A methionine just past the end of a helix sits at the centre of this site on glutaredoxin 2 from Zetaproteobacteria, with leucines beside it and charged side chains all around. The binder is an antibody Fv, numbered sequentially along each chain. Every structure and outcome here comes from a prediction model, and none has been measured experimentally.

Target: MSTTTPLLPHIQMMSRRDCCLCDDAGAVITAAAEQGWCTWESINVEQDKGLLLRYGMDVPVLVSEGEVLFKHRVTAEQLESALLEIADRGREAA

Starting Fv: VH: EVQLVESGGGLVQPGRSLRLSCAASGFTFSNYYMHWVRQAPGKGLEWVSGISDEGDYIGYADSVKGRFTISRDNAKNSLYLQMNSLRAEDTALYYCAKNDFSIENPGMGIDVWGQGTMVTVSS VL: DIQMTQSPSSVSASVGDRVTITCRATQGISYFLAWYQQKPGKAPKLLIYAADDLQSGVPSRFSGSGSGTDFTLTISSLQPEDFATYYCQQQYNFPWTFGGGTKVEIK

Antibody residues carry the label VH or VL, and unlabelled residues belong to the target. That methionine, Met57, initially meets VH Tyr33, VH Phe101, VH Met108 and VL Trp96. CDR-H3 lies along the helix around Leu53, while CDR-H2 faces Lys71 and His72. VL covers Arg16, Glu46 and Lys49. Each step tries one or more swaps on the current lead, the best design so far.

## Step 1: VH Asp53

VH D53M replaces a CDR-H2 aspartate that forms a salt bridge with Lys71 but also sits near the like-charged Asp58. The result is a poorer predicted binder than the start. The methionine only grazes those two residues, so the salt bridge is probably worth more than relief from the repulsion.

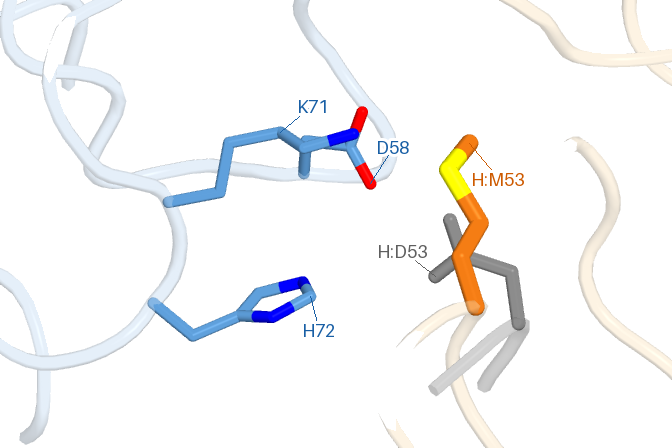
VH D53M beside Asp58, Lys71 and His72, with the old side chain in gray, the new one in orange and target residues in blue. In every panel, a dashed line is a polar contact in that particular model; the text follows the consensus of the predictions, so the two can differ.

## Step 2: VH Tyr57, VL Tyr49 and VL Asn93

VH Y57F, VL Y49W and VL N93Y come together. The CDR-H2 tyrosine rests against Leu21, the framework tyrosine against Leu53, and the CDR-L3 asparagine hydrogen-bonds to Arg16. The combination is expected to reduce affinity. The model cannot place this Fv reliably, so there are no new contacts to read and no way to single out a swap.

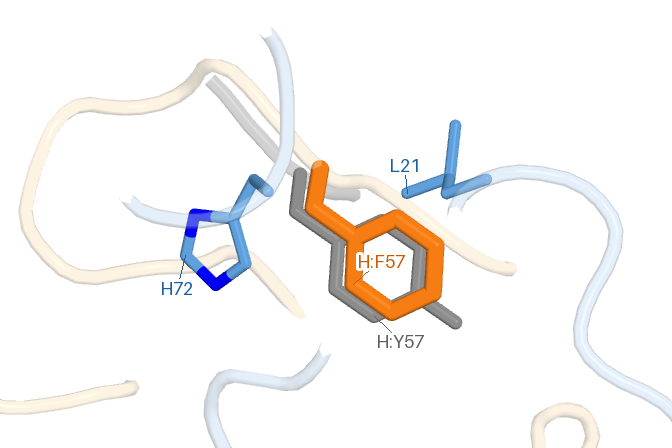
VH Y57F with Leu21 and His72.

## Step 3: VH Asn99, VL Tyr31 and VL Tyr92

This step combines VH N99D, VL Y31F and VL Y92R. VH Asn99 in CDR-H3 brushes Met57, and VL Tyr31 in CDR-L1 lies against Lys49 and Leu52. VL Tyr92 in CDR-L3 contacts Arg16 and Glu46, hydrogen-bonding to Glu46 and the Arg17 backbone, and to Arg16 through its own backbone. The variant is a better predicted binder and becomes the current lead, with all three swaps.

VL Arg92 keeps the backbone-mediated bonds and makes a salt bridge with Glu46, although its charge now lies near Arg16. VH Asp99 remains marginal, VL Phe31 keeps Lys49 but leaves Leu52, and VL Phe32 picks up Glu46. The salt bridge is a plausible source of the gain, but this step cannot divide the credit.

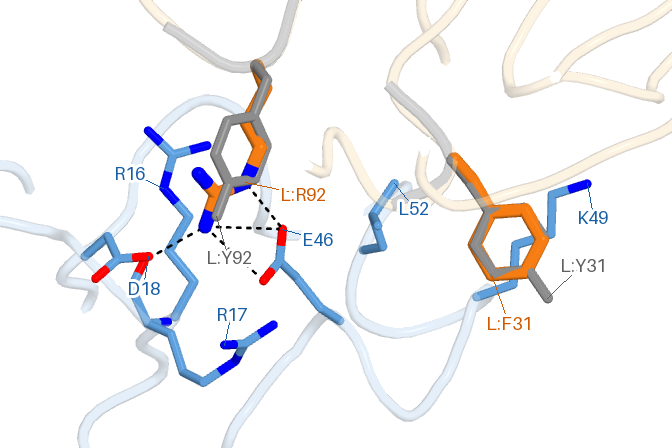
VL Y92R and VL Y31F among Arg16, Arg17, Glu46, Lys49 and Leu52.

## Step 4: VH Ile103, VL Tyr49 and VL Asp52

VH I103T changes a CDR-H3 residue that skims Asp58 and Lys71. With it come VL Y49S, at the ring against Leu53, and VL D52V, at a CDR-L2 aspartate paired with Lys49. Together they are expected to reduce affinity sharply, and no dependable complex emerges. Giving up both hydrophobic cover and a salt bridge along the helix could explain this, though the effects are not separable.

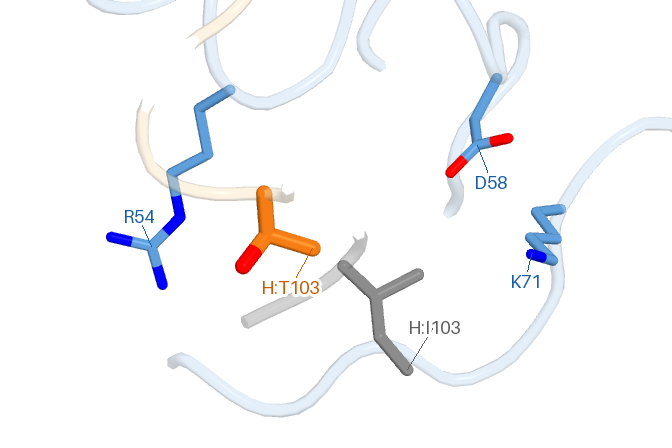
VH I103T laid onto the earlier design's pose, near Arg54, Asp58 and Lys71.

## Step 5: VL Ala50

VL A50I enlarges a CDR-L2 residue whose backbone hydrogen-bonds to Lys49. Expected affinity is essentially unchanged, and the current lead keeps its alanine. The isoleucine leans on Lys49 and Leu53 but lacks the hydrogen bond, while VH Met108 trades Leu53 for Met57. The gains and losses seem to cancel.

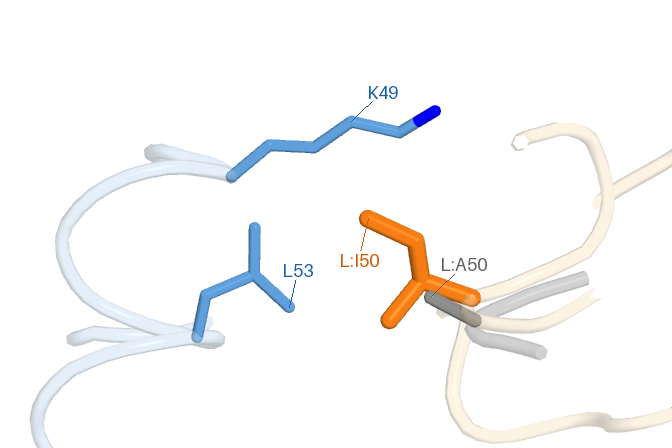
VL A50I next to Lys49 and Leu53.

## Step 6: VH Ile103

VH I103N alters the isoleucine at the fringe of Asp58 and Lys71, this time alone. The swap is expected to enhance affinity and joins the current lead. The asparagine itself makes only glancing contact with Lys71, but VH Gly107 gains a main-chain hydrogen bond with the Leu53 backbone. The benefit may be indirect, with a polar residue suiting this charged edge and letting CDR-H3 settle against the helix.

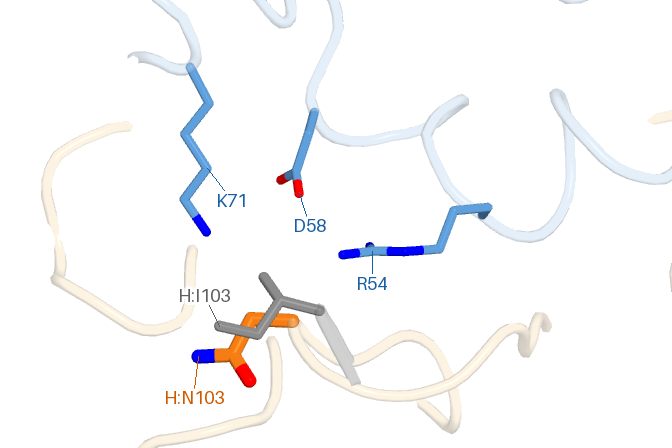
VH I103N with Arg54, Asp58 and Lys71.

## Step 7: VH Tyr57, VH Asp99 and VL Tyr49

The swaps are VH Y57N, VH D99W and VL Y49W. In the current lead, these positions touch Leu21 and His72, Met57, and Leu53, respectively. This Fv is a much poorer predicted binder, with no trustworthy placement on the target. Crowding by the tryptophans or loss of the ring at Leu21 could be responsible. VL Trp49 also features in step 2, but neither step tests it alone.

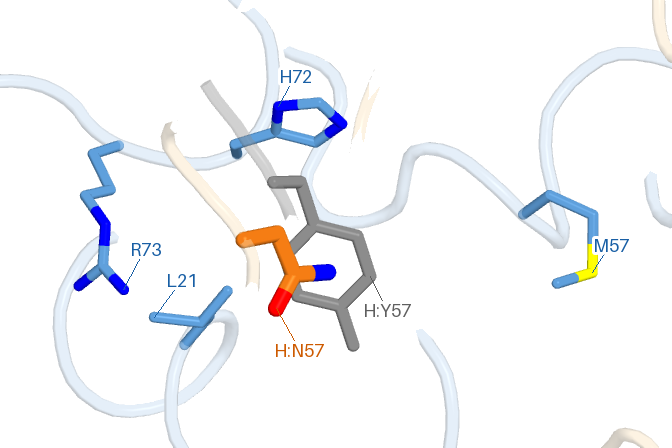
VH Y57N with Leu21, Met57, His72 and Arg73.

## Step 8: VL Ala50

VL A50D puts an acid where the alanine backbone bonds to Lys49. A large reduction in affinity is expected, and the binding geometry becomes uncertain. The nearby lysine might seem inviting, but VL Asp52 and VL Asp53 already pair with it. Since isoleucine is tolerated, the likelier problem is charge, crowded among those acids and close to the hydrophobic Leu53.

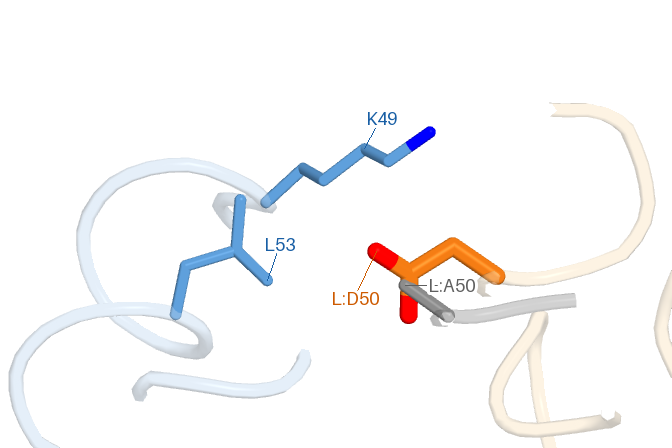
VL A50D beside Lys49 and Leu53.

## Step 9: VH Phe101

VH F101H changes the CDR-H3 ring that spreads across Arg54, Tyr55, Met57 and Asp58. The histidine version is a poorer predicted binder. It retains Met57 and hydrogen-bonds to Asp58, and VH Asn103 gains a bond to Lys71. However, it lets go of Arg54 and Tyr55, and the bond from VH Gly107 to Leu53 disappears. The new polar contacts apparently cannot replace broad nonpolar coverage.

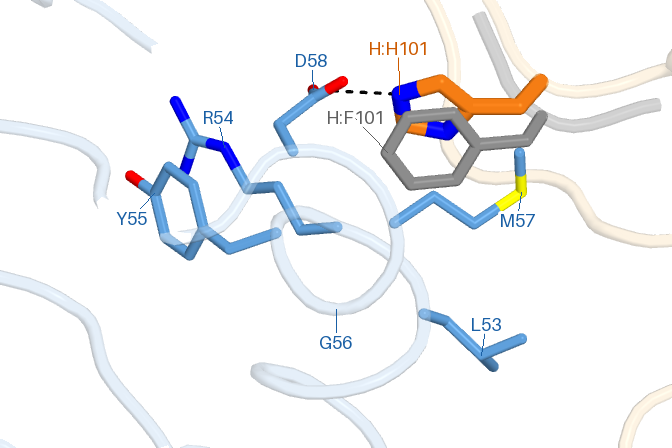
VH F101H against the stretch from Leu53 to Asp58.

## Step 10: VL Arg92

VL R92E reverses the charge of the residue that pairs with Glu46, lies along Arg16 and bonds to the Arg17 backbone. This is expected to reduce affinity greatly. The glutamate does form a salt bridge with Arg16, but it faces the like charge of Glu46 and loses both the Arg17 bond and the packing against Arg16. With either charge on offer nearby, the position seems to prefer pairing with Glu46.

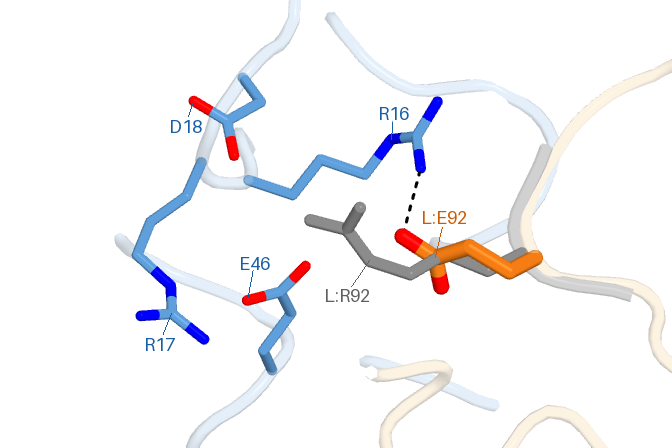
VL R92E with Arg16, Arg17, Asp18 and Glu46.

## Step 11: VL Arg92

VL R92D tries a shorter acid in place of the same arginine between Arg16 and Glu46. It too gives a poorer predicted binder, though by less than glutamate. Again a bridge to Arg16 comes with repulsion from Glu46 and loss of the Arg17 bond. VL Ser30 and VL Phe32 leave Glu46, and VL Asn93 releases Arg16. The shared charge probably accounts for both setbacks, but the contacts do not clearly explain their different sizes.

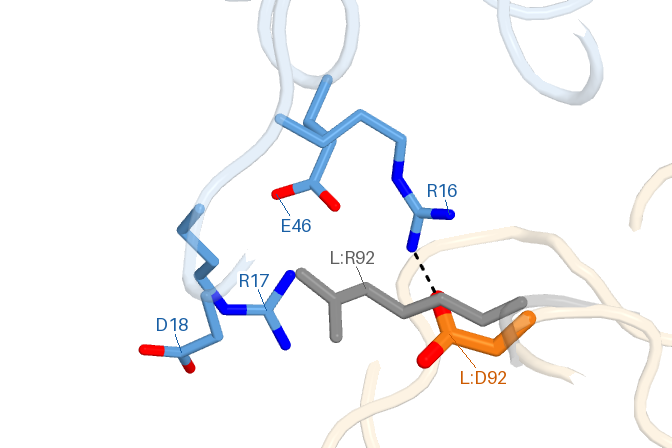
VL R92D with Arg16, Arg17, Asp18 and Glu46.

## Step 12: VH Asp53, VH Asp56 and VH Phe101

VH D53S, VH D56S and VH F101V all shorten side chains. The first aspartate pairs with Lys71, the second reaches Arg73 through its backbone, and the phenylalanine covers Arg54, Tyr55, Met57 and Asp58. A far poorer predicted binder results, one the model cannot dock with confidence. That fits steps 1 and 9, although the share of each swap is unknown.

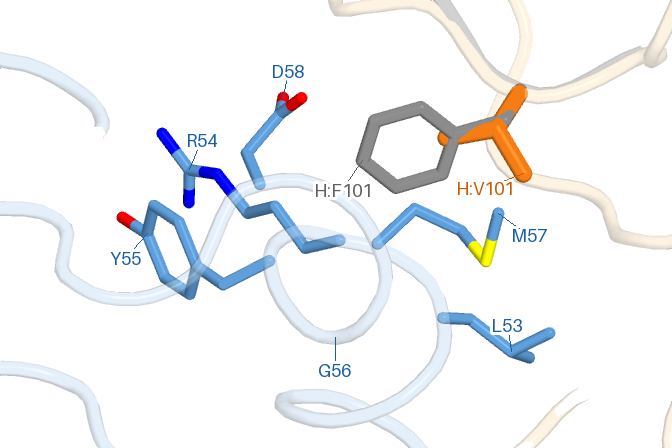
VH F101V with the target segment from Leu53 to Asp58.

## Step 13: VH Gly107

VH G107L adds a side chain where CDR-H3 bonds to Leu53, backbone to backbone. Affinity is expected to fall steeply. The leucine finds no stable partner, the hydrogen bond goes, and VH Pro106 also loses Leu53. A new bond from VH Asp56 to His72 does not make up for this. Glycine probably permits a close approach or a loop shape that leucine cannot.

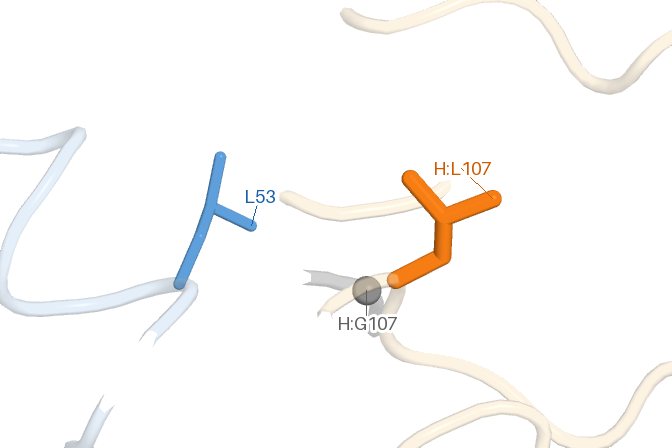
VH G107L near Leu53.

## Step 14: VH Asp53, VL Phe32 and VL Asp52

VH D53L and VL D52F replace the acids paired with Lys71 and Lys49, respectively. VL F32Y adds a hydroxyl to the CDR-L1 ring touching Glu46, Leu52 and Gly56. The trio is expected to reduce affinity substantially, and the modelled complex is too uncertain to interpret. Leaving both lysines short of a partner is a reasonable suspect, but the tyrosine may contribute too.

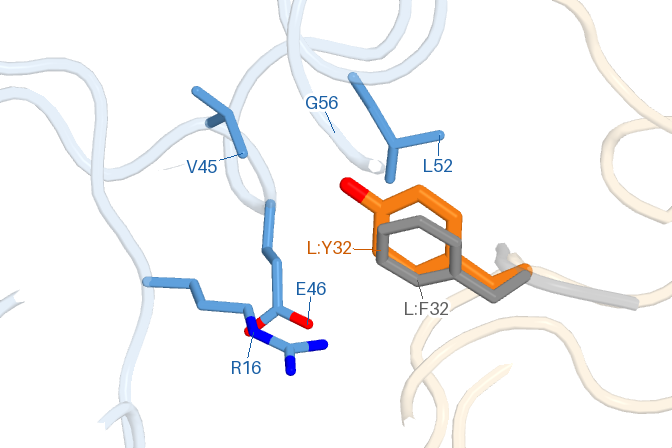
VL F32Y overlaid on the earlier design's pose, with Arg16, Glu46, Leu52 and Gly56.

## Step 15: VH Phe101

VH F101D exchanges the ring over Arg54, Tyr55, Met57 and Asp58 for a small acid. This makes a markedly poorer predicted binder. The aspartate still touches Met57 but sets its charge beside Asp58. VH Tyr33 and VH Asp99 lose their packing with Met57, and VH Pro106 leaves Leu53. Lost coverage compounded by repulsion would explain why it fares worse than histidine.

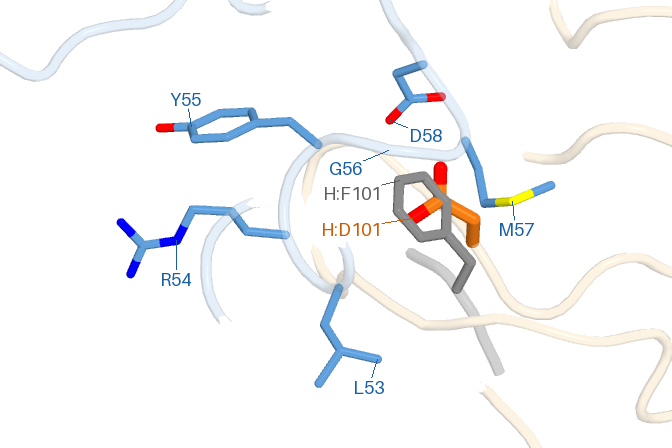
VH F101D alongside Leu53 through Asp58.

## Step 16: VL Phe32

VL F32G removes the side chain that contacts Glu46, Leu52 and Gly56. The glycine variant is a better predicted binder and takes over as the current lead. It has no persistent contact at this position, but VL Arg92 now packs against Glu46 as well as pairing with it. Perhaps the ring was crowding the arginine, though the contacts only partly explain the gain.

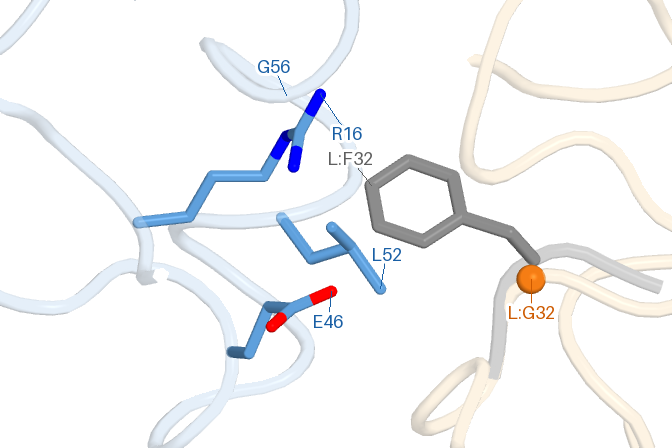
VL F32G with Arg16, Glu46, Leu52 and Gly56.

## Step 17: VL Ser30

VL S30L places a larger, nonpolar residue where the CDR-L1 serine touches Glu46. The swap is expected to reduce affinity. Leucine keeps that contact, but VL Arg92 no longer rests against Arg16, and VH Met108 loses Leu52. Hydrophobic bulk beside the charged pair probably disturbs the fit without adding anything useful.

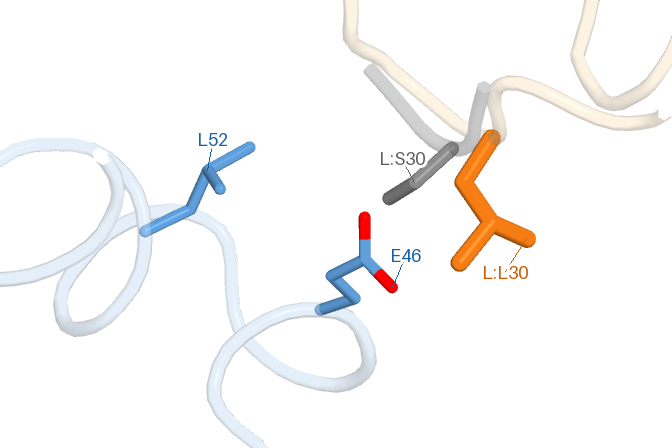
VL S30L near Glu46 and Leu52.

## Step 18: VL Phe31

VL F31Y restores the original hydroxyl to the ring lying against Lys49. The variant is neither a better nor a poorer predicted binder, so phenylalanine stays. Tyrosine makes the same contact, suggesting that the hydroxyl matters little. It also hints that the gain in step 3 came from the other swaps, although the surroundings have since changed.

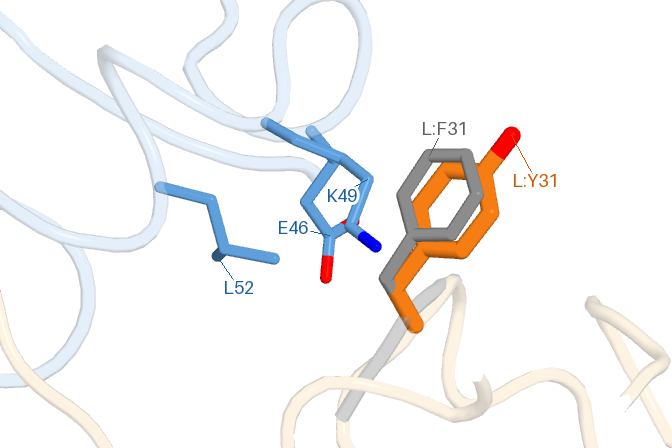
VL F31Y with Glu46, Lys49 and Leu52.

## The resulting Fv

The best design overall comes from step 16 and carries VH N99D, VH I103N, VL Y31F, VL F32G and VL Y92R. It is a far better predicted binder than the start, with a confidently modelled interface.

Final Fv: VH: EVQLVESGGGLVQPGRSLRLSCAASGFTFSNYYMHWVRQAPGKGLEWVSGISDEGDYIGYADSVKGRFTISRDNAKNSLYLQMNSLRAEDTALYYCAKDDFSNENPGMGIDVWGQGTMVTVSS VL: DIQMTQSPSSVSASVGDRVTITCRATQGISFGLAWYQQKPGKAPKLLIYAADDLQSGVPSRFSGSGSGTDFTLTISSLQPEDFATYYCQQQRNFPWTFGGGTKVEIK

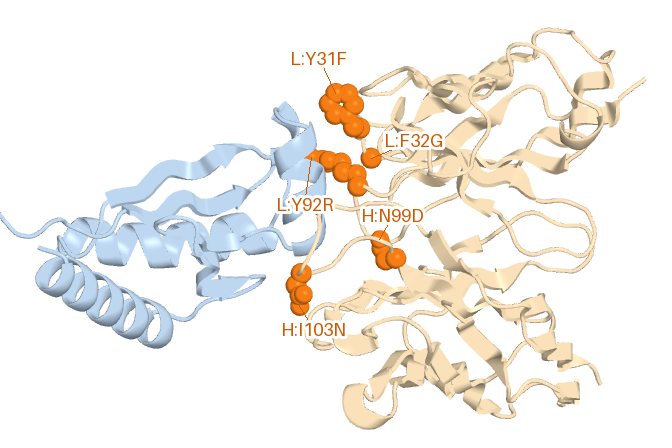
The whole final complex, with the target in pale blue, the Fv in pale orange and side chains that differ from the start as orange spheres.

## What this target wants

The predictions favor nonpolar cover over Leu53 and Met57, led by phenylalanine at VH 101. VH Tyr33, VH Pro106, VH Met108, VL Tyr49 and VL Trp96 surround this patch, though none is tested alone. Glycine at VH 107 appears to let the backbone reach the helix, and asparagine does better than isoleucine at VH 103.

Around the rim, they favor matched charges: arginine at VL 92 for Glu46 and aspartate at VH 53 for Lys71. The best design also retains VL Asp52 and VL Asp53 for Lys49, on less direct evidence. Small residues suit VL 30 and VL 32, while VL 31 accepts phenylalanine or tyrosine, and VL 50 alanine or isoleucine.

The predictions argue against acids at VH 101, VL 50 and VL 92, even with a basic target residue nearby, and against leucine at VH 107 or VL 30. A new contact seems to help here only if it costs less than it adds, including what the neighbouring residues give up.